The surface that this nanobody covers on its target, a SOCS box domain-containing protein from Amniota, combines helices bearing aromatic and charged side chains with a loop in which a tryptophan lies beside acidic residues. All structures here are computer models, and all effects on binding are predicted from them rather than measured.

Target sequence: MAQETFAFSSSALRSLRLQRELLEREDRRRALARESATRRFLPEPPRPPRRPQYCRDPAVHNALYTGDLLRIKSIFKDETTTNLVMETVSEELVWEPEQDHTPLHNACGNGQPRLARLLLWHGADATVPNCAGYTPLDCALHAVDEYRDQRPEETIALLLDHGAGPVHPKMLKFCCRHPPALEVVLNAYDRIPPAESWVGAVPPELWQEHREFYTSAVRMAGQPRRLQHLARCAVRRHLGARCHLAVPKLSLPPALRRYLQLPLQGTLS

Starting nanobody: QLQLVESGGGLVQAGGSMRLSCAASRNIELYVMGWHRQAPGKQRELVAKIYEEGTYYADSVKGRFTISRDNTKNTVYLQMNSLKVEDTAVYYCAARSLLIPALYWGQGTQVTVSS

In silico complex, binder last:
Amino acid sequence: MAQETFAFSSSALRSLRLQRELLEREDRRRALARESATRRFLPEPPRPPRRPQYCRDPAVHNALYTGDLLRIKSIFKDETTTNLVMETVSEELVWEPEQDHTPLHNACGNGQPRLARLLLWHGADATVPNCAGYTPLDCALHAVDEYRDQRPEETIALLLDHGAGPVHPKMLKFCCRHPPALEVVLNAYDRIPPAESWVGAVPPELWQEHREFYTSAVRMAGQPRRLQHLARCAVRRHLGARCHLAVPKLSLPPALRRYLQLPLQGTLS
Amino acid sequence: QLQLVESGGGLVQAGGSMRLSCAASRNIELYVMGWHRQAPGKQRELVAKIYEEGTYYADSVKGRFTISRDNTKNTVYLQMNSLKVEDTAVYYCAARSLLIPALYWGQGTQVTVSS
Repeated sequence: MAQETFAFSSSALRSLRLQRELLEREDRRRALARESATRRFLPEPPRPPRRPQYCRDPAVHNALYTGDLLRIKSIFKDETTTNLVMETVSEELVWEPEQDHTPLHNACGNGQPRLARLLLWHGADATVPNCAGYTPLDCALHAVDEYRDQRPEETIALLLDHGAGPVHPKMLKFCCRHPPALEVVLNAYDRIPPAESWVGAVPPELWQEHREFYTSAVRMAGQPRRLQHLARCAVRRHLGARCHLAVPKLSLPPALRRYLQLPLQGTLS
Repeated sequence: QLQLVESGGGLVQAGGSMRLSCAASRNIELYVMGWHRQAPGKQRELVAKIYEEGTYYADSVKGRFTISRDNTKNTVYLQMNSLKVEDTAVYYCAARSLLIPALYWGQGTQVTVSS
């Protein structure tokens, strides 16, 4: 069968004579997406090069896609390499010009929690949006249903401890069928957004299986949260990306330190 | 991963109309959806794509084809009117993730336009 693979083939891109015309039309759209994605919502990253450094090596892309941890450890050793923008060498020139993604986006969106942890250990930035404005946390939330057996709630909590920003309420419909993921997300923010964004995505059978949890989430939507919860949010917001280092070391009773770490309890706080 | 299944292809007389459907295995809201085609002995070419704030059409199909989508049904459509013999091809549905560098293809559906 001469049908091409549907990922990471450069040969199909070179065969399409219309690429230049498509790229011209998309240049404005890409520029607007990058401006929207990077303007005032992101602090300037600590001392990276003034422009993103790109990776075009197909072997690196393949290692990320397959989760080849040994090869990935040899490639991504420090902040400079772990924050490279993964430029897709692109069958997609006919389709969409290059999408700027970091390795952390790939790991989160492809359900590879060990790779995500490795990248974060080596200084990957959990807050960087791609060209379309989506962060690694957005990718992790979108991937929840597909990778349920990979304990995606742990990856979500890890990203939050590394300073991941708030998600748009529209993302909740992608994680709501896995109660542990919805619990962690809803317990990380000051106020639960209106439930209309996600309620319809929960099948009735699943709702009945976890009735107390889902009923509580709907009831609490739009309501003030308890003072203890708001205090947790304030502490974590103050610590930002340092939560993963600082929270375990706070001079607090162990129960309060655990509470600050967004423990899974099967209920919303 | 996202799976795409095309339907609606078949035989049609020149001048006729046909509507292709592409059913996705999950929510398509965060994807750019599109149709490509490959005529015998030719390279696969983009026919149309639809993204949040716009559509794109190849010059050869402008005014005759319309791409649309229904996010509630996870389905993308290609309405093909005023069909010509040169529109004969296998039509492929494609989805490009806005989140990660991933591109998904359907199996294709044959469209044959007879004179």

Residues are numbered sequentially along each chain, not by an antibody scheme. Initially, the binder's CDR1 loop rests against target His142, Glu146, Lys173 and Phe174, while the CDR3 backbone hydrogen-bonds to target His101 and Asn130. Side chains from all three CDRs and the framework surround target Trp95. Each variant mutates the binder and is compared with the working design, the best sequence so far.

Variant p.Leu30Asn + p.Pro101Tyr replaces a CDR1 leucine nestled among target Tyr134, His142, Met171 and Phe174, and a CDR3 proline touching target His101 and Asn106. It is predicted to weaken binding greatly and is discarded. The nanobody cannot be placed reliably, so new contacts are unknown. Polar asparagine probably suits the largely hydrophobic patch poorly, although either mutation could be responsible.

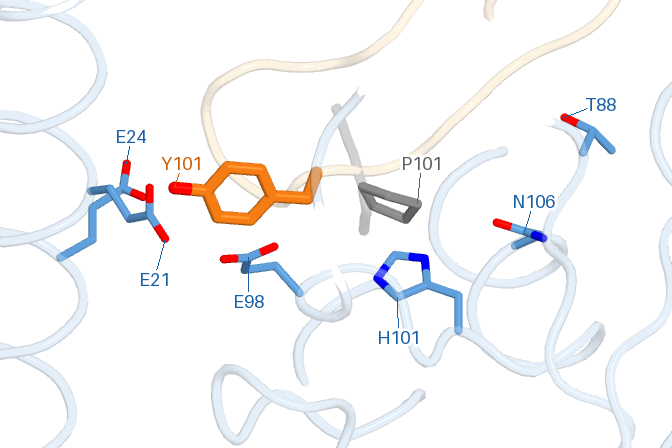
Binder p.Pro101Tyr near target Glu98, His101 and Asn106, with the old side chain gray, the new one orange and target residues blue. Each close-up shows one of several predicted models, with close polar atoms joined by dashes; the description keeps to bonds found in a majority of the models.

Variant p.Arg96Asn + p.Leu99Tyr + p.Ile100Asn + p.Pro101Tyr rewrites much of CDR3. Binder Arg96 contacts target Trp95 and Glu96, Leu99 meets target Tyr134, Cys139 and His142, and Ile100 and Pro101 together cover target His101, Asn106 and Gly109. The modelled interface deteriorates sharply, and the starting sequence is retained. No dependable arrangement emerges, and the four effects cannot be separated.

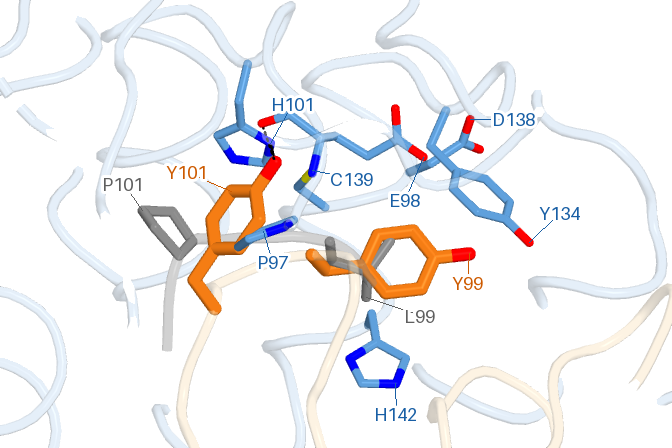
Binder p.Leu99Tyr + p.Pro101Tyr with target His101, Tyr134, Cys139 and His142.

Variant p.Tyr51Arg + p.Arg96Lys alters a CDR2 tyrosine without a consistent partner and the arginine lying against target Trp95 and Glu96. It is predicted to strengthen binding and becomes the working design. Binder Lys96 keeps that packing and adds a salt bridge to target Glu98. Target Glu96 is now grazed by binder Arg51 and contacted by binder Val32. Better placement of positive charge along this acidic loop may explain the pair's benefit.

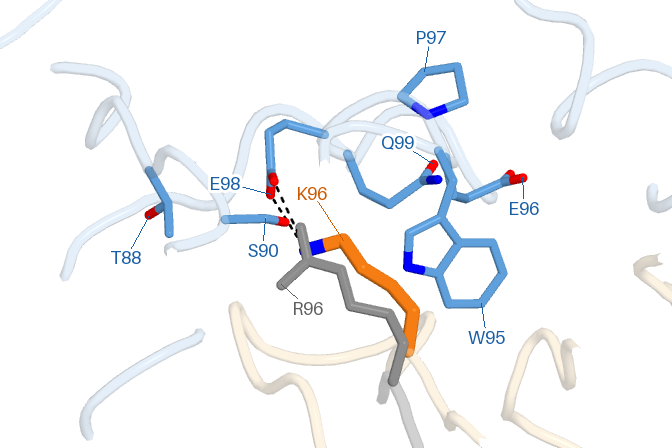
Binder p.Arg96Lys beside target Trp95, Glu96 and Glu98.

Variant p.Ala95Trp enlarges a CDR3 alanine that only brushes target Trp95. The modelled interface deteriorates severely, so alanine stays. The introduced tryptophan finds no lasting partner on the target. Contacts do not explain the loss, but the bulky ring may disturb the nanobody's own packing.

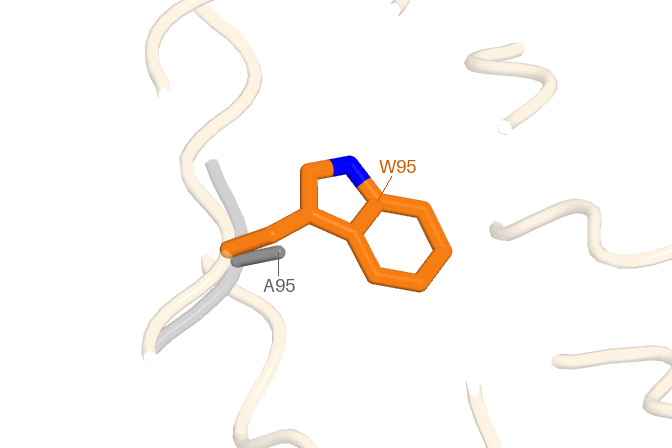
Binder p.Ala95Trp, with no target residue near enough to be drawn.

Variant p.Glu53Asp + p.Ile100Pro changes a CDR2 glutamate without regular contacts and the isoleucine that touches target Gly109 and hydrogen-bonds through its backbone to target His101. It is predicted to weaken binding and is dropped. Binder Pro100 lies against target His101, His105, Asn106 and Cys139, but the hydrogen bond disappears. Proline lacks an amide hydrogen and restricts the backbone, a cost that may outweigh its packing.

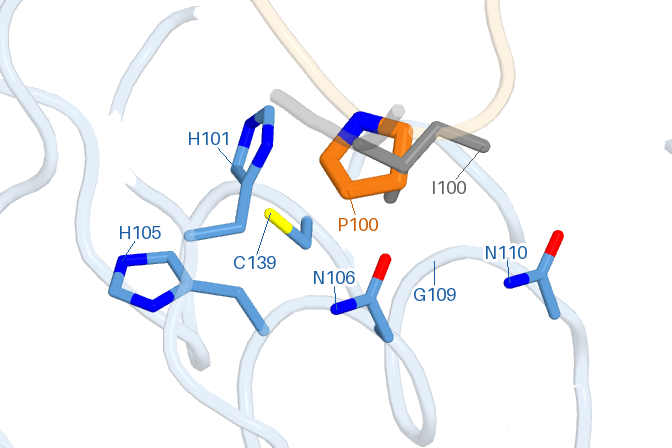
Binder p.Ile100Pro among target His101, His105, Asn106 and Gly109.

Variant p.Leu99Tyr changes only the leucine seated against target Tyr134, Cys139 and His142, whose backbone bonds to target His101. This is predicted to weaken binding substantially, and leucine is kept. The resulting complex is too uncertain to assign contacts. The site probably cannot accommodate a longer, rigid phenol, which may also have contributed to the earlier CDR3 result.

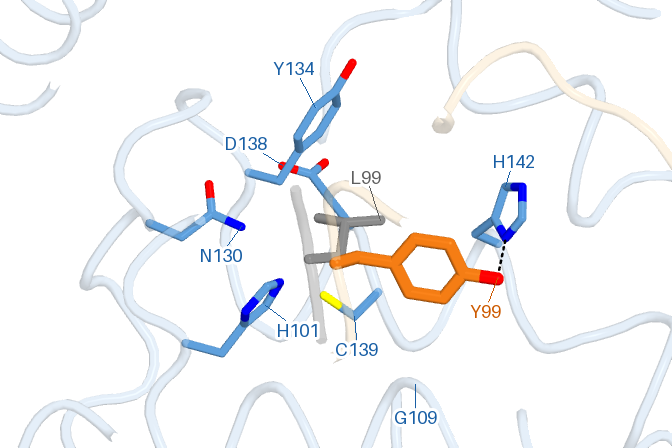
Binder p.Leu99Tyr facing target Tyr134, Asp138, Cys139 and His142.

Variant p.Arg51Tyr + p.Glu53Asp + p.Ile100Pro + p.Ala102Leu spans CDR2 and CDR3. Binder Arg51 skims target Glu96 and Ile100 engages target His101 and Gly109, whereas the other two residues lack stable partners. The modelled interface deteriorates greatly, and none of the mutations is adopted. No reliable binding mode is found. Proline may again remove a backbone bond, with the additional changes compounding the loss.

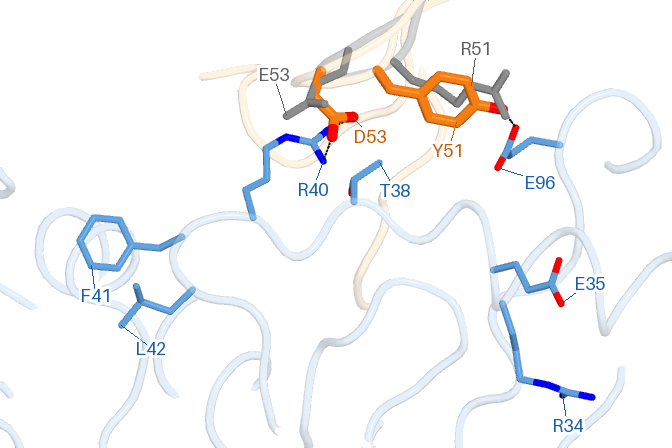
Binder p.Arg51Tyr + p.Glu53Asp with target Arg34, Phe41 and Glu96.

Variant p.Glu52Leu + p.Glu53Ser + p.Pro101Met + p.Leu103Thr involves the same loops. Binder Glu52 lightly contacts target Arg34 and Lys170, Glu53 remains unengaged, Pro101 meets target His101, and Leu103 leans on target Trp95. The modelled interface improves, and all four mutations enter the working design. Binder Met101 reaches target His61, Met86, Glu87, Thr88, Glu98 and His101, and its backbone hydrogen-bonds to target Asn106. Binder Leu52 and Thr103 only graze target Tyr134 and Trp95, respectively. Elsewhere, binder Leu98, Leu99 and Trp105 gain contacts with target Gln99, Asp138 and Trp95, in that order. Flexible methionine plausibly fills space that proline cannot reach, although its contribution is not isolated.

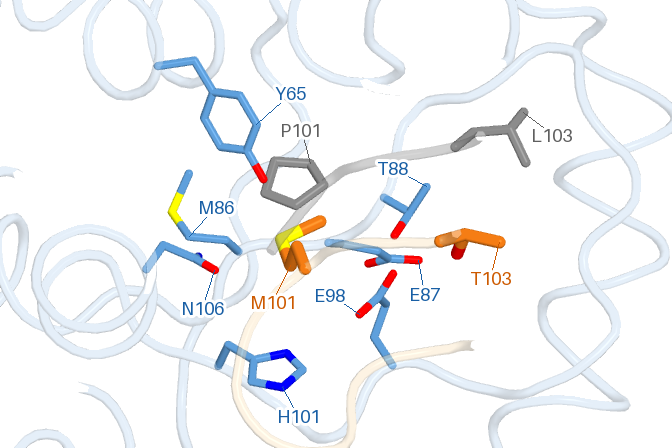
Binder p.Pro101Met + p.Leu103Thr with target Met86, Glu87, Thr88 and Asn106.

Variant p.Leu52Ile exchanges the CDR2 leucine at the edge of target Tyr134 for its isomer. Predicted binding is essentially unchanged, and leucine remains. Binder Ile52 makes only glancing contact with target Thr38, Phe41 and Tyr134, suggesting that branching matters little at so loose a site.

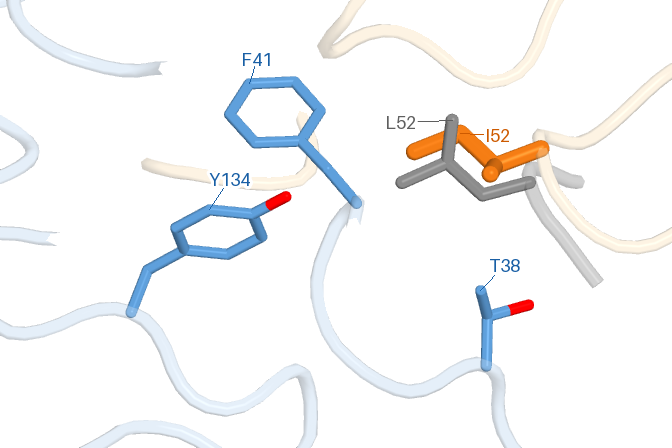
Binder p.Leu52Ile near target Thr38, Phe41 and Tyr134.

Variant p.Ser53Asp + p.Met101Pro + p.Ala102Arg + p.Thr103Leu replaces the methionine spanning target Met86, Thr88 and their neighbours, the threonine brushing target Trp95, and two unengaged residues. It is predicted to weaken binding markedly and is set aside. Binder Arg102 forms a salt bridge with target Glu146 and a hydrogen bond with Tyr147, Leu103 meets target Glu92, Leu93 and Trp95, and Pro101 touches only target Asn106. The nanobody shifts, breaking the backbone bonds from binder Leu99 and Ile100 to target His101 and separating binder Trp105 from target Trp95. The new contacts apparently cannot repay these losses.

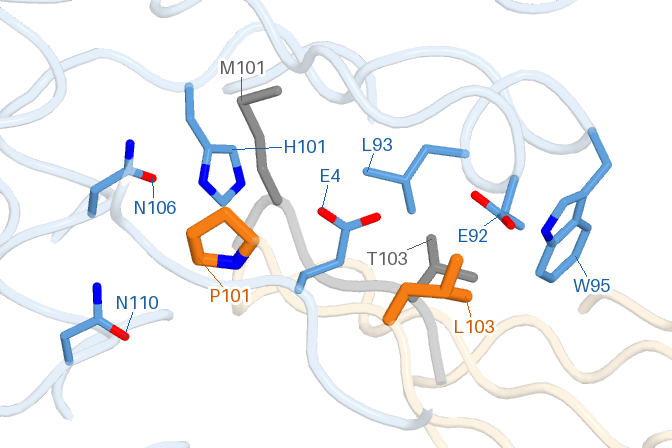
Binder p.Met101Pro + p.Thr103Leu with target Leu93, Trp95, His101 and Asn106.

Variant p.Leu30Asp + p.Met33Thr alters the CDR1 leucine among target Tyr134, His142, Met171 and Phe174, and a methionine in marginal contact with target Trp95. The modelled interface deteriorates steeply, leaving the working design unchanged. New contacts cannot be established. Burying a carboxylate is likely costly, consistent with the asparagine variant, but neither substitution at position 30 is tested alone.

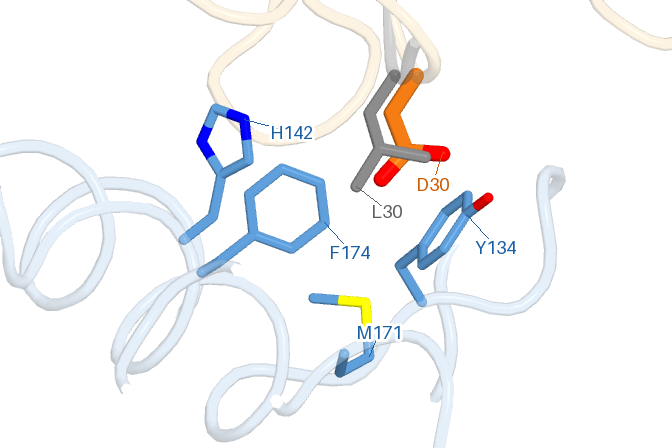
Binder p.Leu30Asp, overlaid on the working design's pose, with target Tyr134, His142, Met171 and Phe174.

Variant p.Ile100Pro + p.Met101Pro replaces the residues whose backbones bond to target His101 and Asn106 and whose side chains reach target Gly109 and the Met86 loop. It is predicted to weaken binding greatly and is not retained. The models settle on no trustworthy orientation. Consecutive prolines probably stiffen CDR3 in a shape unsuited to those hydrogen bonds.

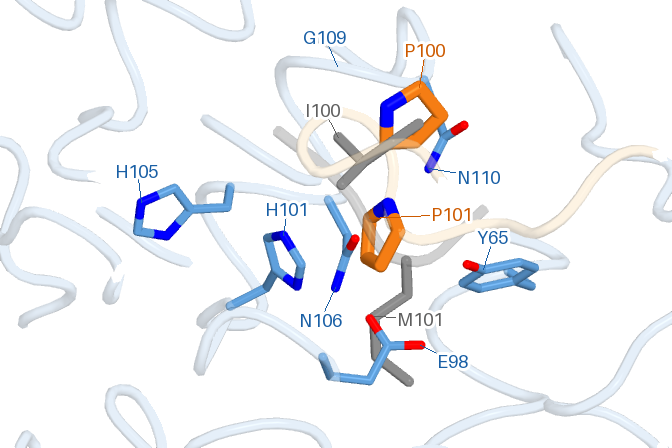
Binder p.Ile100Pro + p.Met101Pro, overlaid on the working design's pose, with target His101, Asn106 and Gly109.

Variant p.Glu29Trp substitutes the CDR1 glutamate that forms a salt bridge with target Lys173. The modelled interface deteriorates sharply, so glutamate is preserved. The nanobody's position becomes uncertain. Loss of the charge pair, the bulk of tryptophan, or both could account for this.

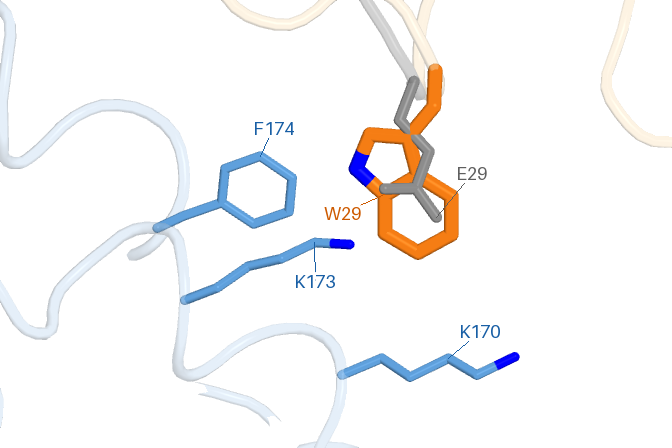
Binder p.Glu29Trp, overlaid on the working design's pose, with target Lys170, Lys173 and Phe174.

Variant p.Gly54Ser adds a side chain at a CDR2 position with no persistent target contact. It is predicted to strengthen binding and is carried forward. Binder Ser54 rests against target Pro43 and Glu44, hydrogen-bonding to the latter. Binder Arg51 now contacts target Pro43 and bonds to its backbone, while binder Leu30 gains target Phe41. The small hydroxyl side chain may secure this target loop within reach of neighbouring residues.

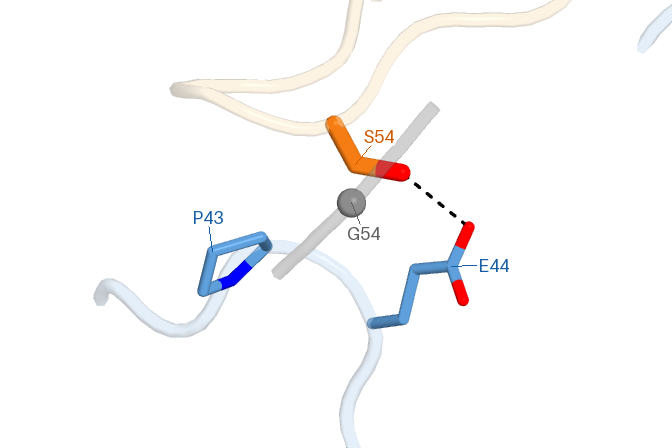
Binder p.Gly54Ser beside target Pro43 and Glu44.

The best design overall carries p.Tyr51Arg + p.Glu52Leu + p.Glu53Ser + p.Gly54Ser + p.Arg96Lys + p.Pro101Met + p.Leu103Thr. Its interface is modelled with confidence, and the combination is predicted to strengthen binding greatly relative to the start.

Final nanobody: QLQLVESGGGLVQAGGSMRLSCAASRNIELYVMGWHRQAPGKQRELVAKIRLSSTYYADSVKGRFTISRDNTKNTVYLQMNSLKVEDTAVYYCAAKSLLIMATYWGQGTQVTVSS

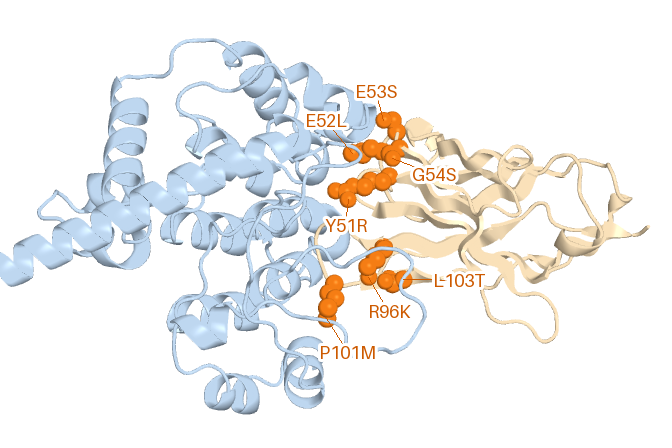
The final complex, with the target pale blue, the binder pale orange and side chains that differ from the start as orange spheres.

Against this target, the predictions favor a binder with aliphatic Leu30 and Leu99 against target Tyr134 and His142, and acidic Glu29 opposite target Lys173. The preferred CDR3 has Ile100 and Met101, combining nonpolar packing with backbone bonds to target His101 and Asn106. Basic binder residues Lys49, Arg51 and Lys96 complement target Glu96 and Glu98, while binder Val32, His36, Leu46 and Trp105 help enclose target Trp95. A small hydrogen-bond donor at binder position 54 extends the interface to target Glu44, and position 52 accepts leucine or isoleucine. Single mutations support the choices at binder positions 29, 52, 54, 95 and 99; the others rest on contacts or combined changes. The models disfavor bulky aromatics at binder positions 29, 95 and 99 and, less certainly, polar residues at 30, proline at 100 or 101, and new contacts gained at the expense of the CDR3 backbone bonds.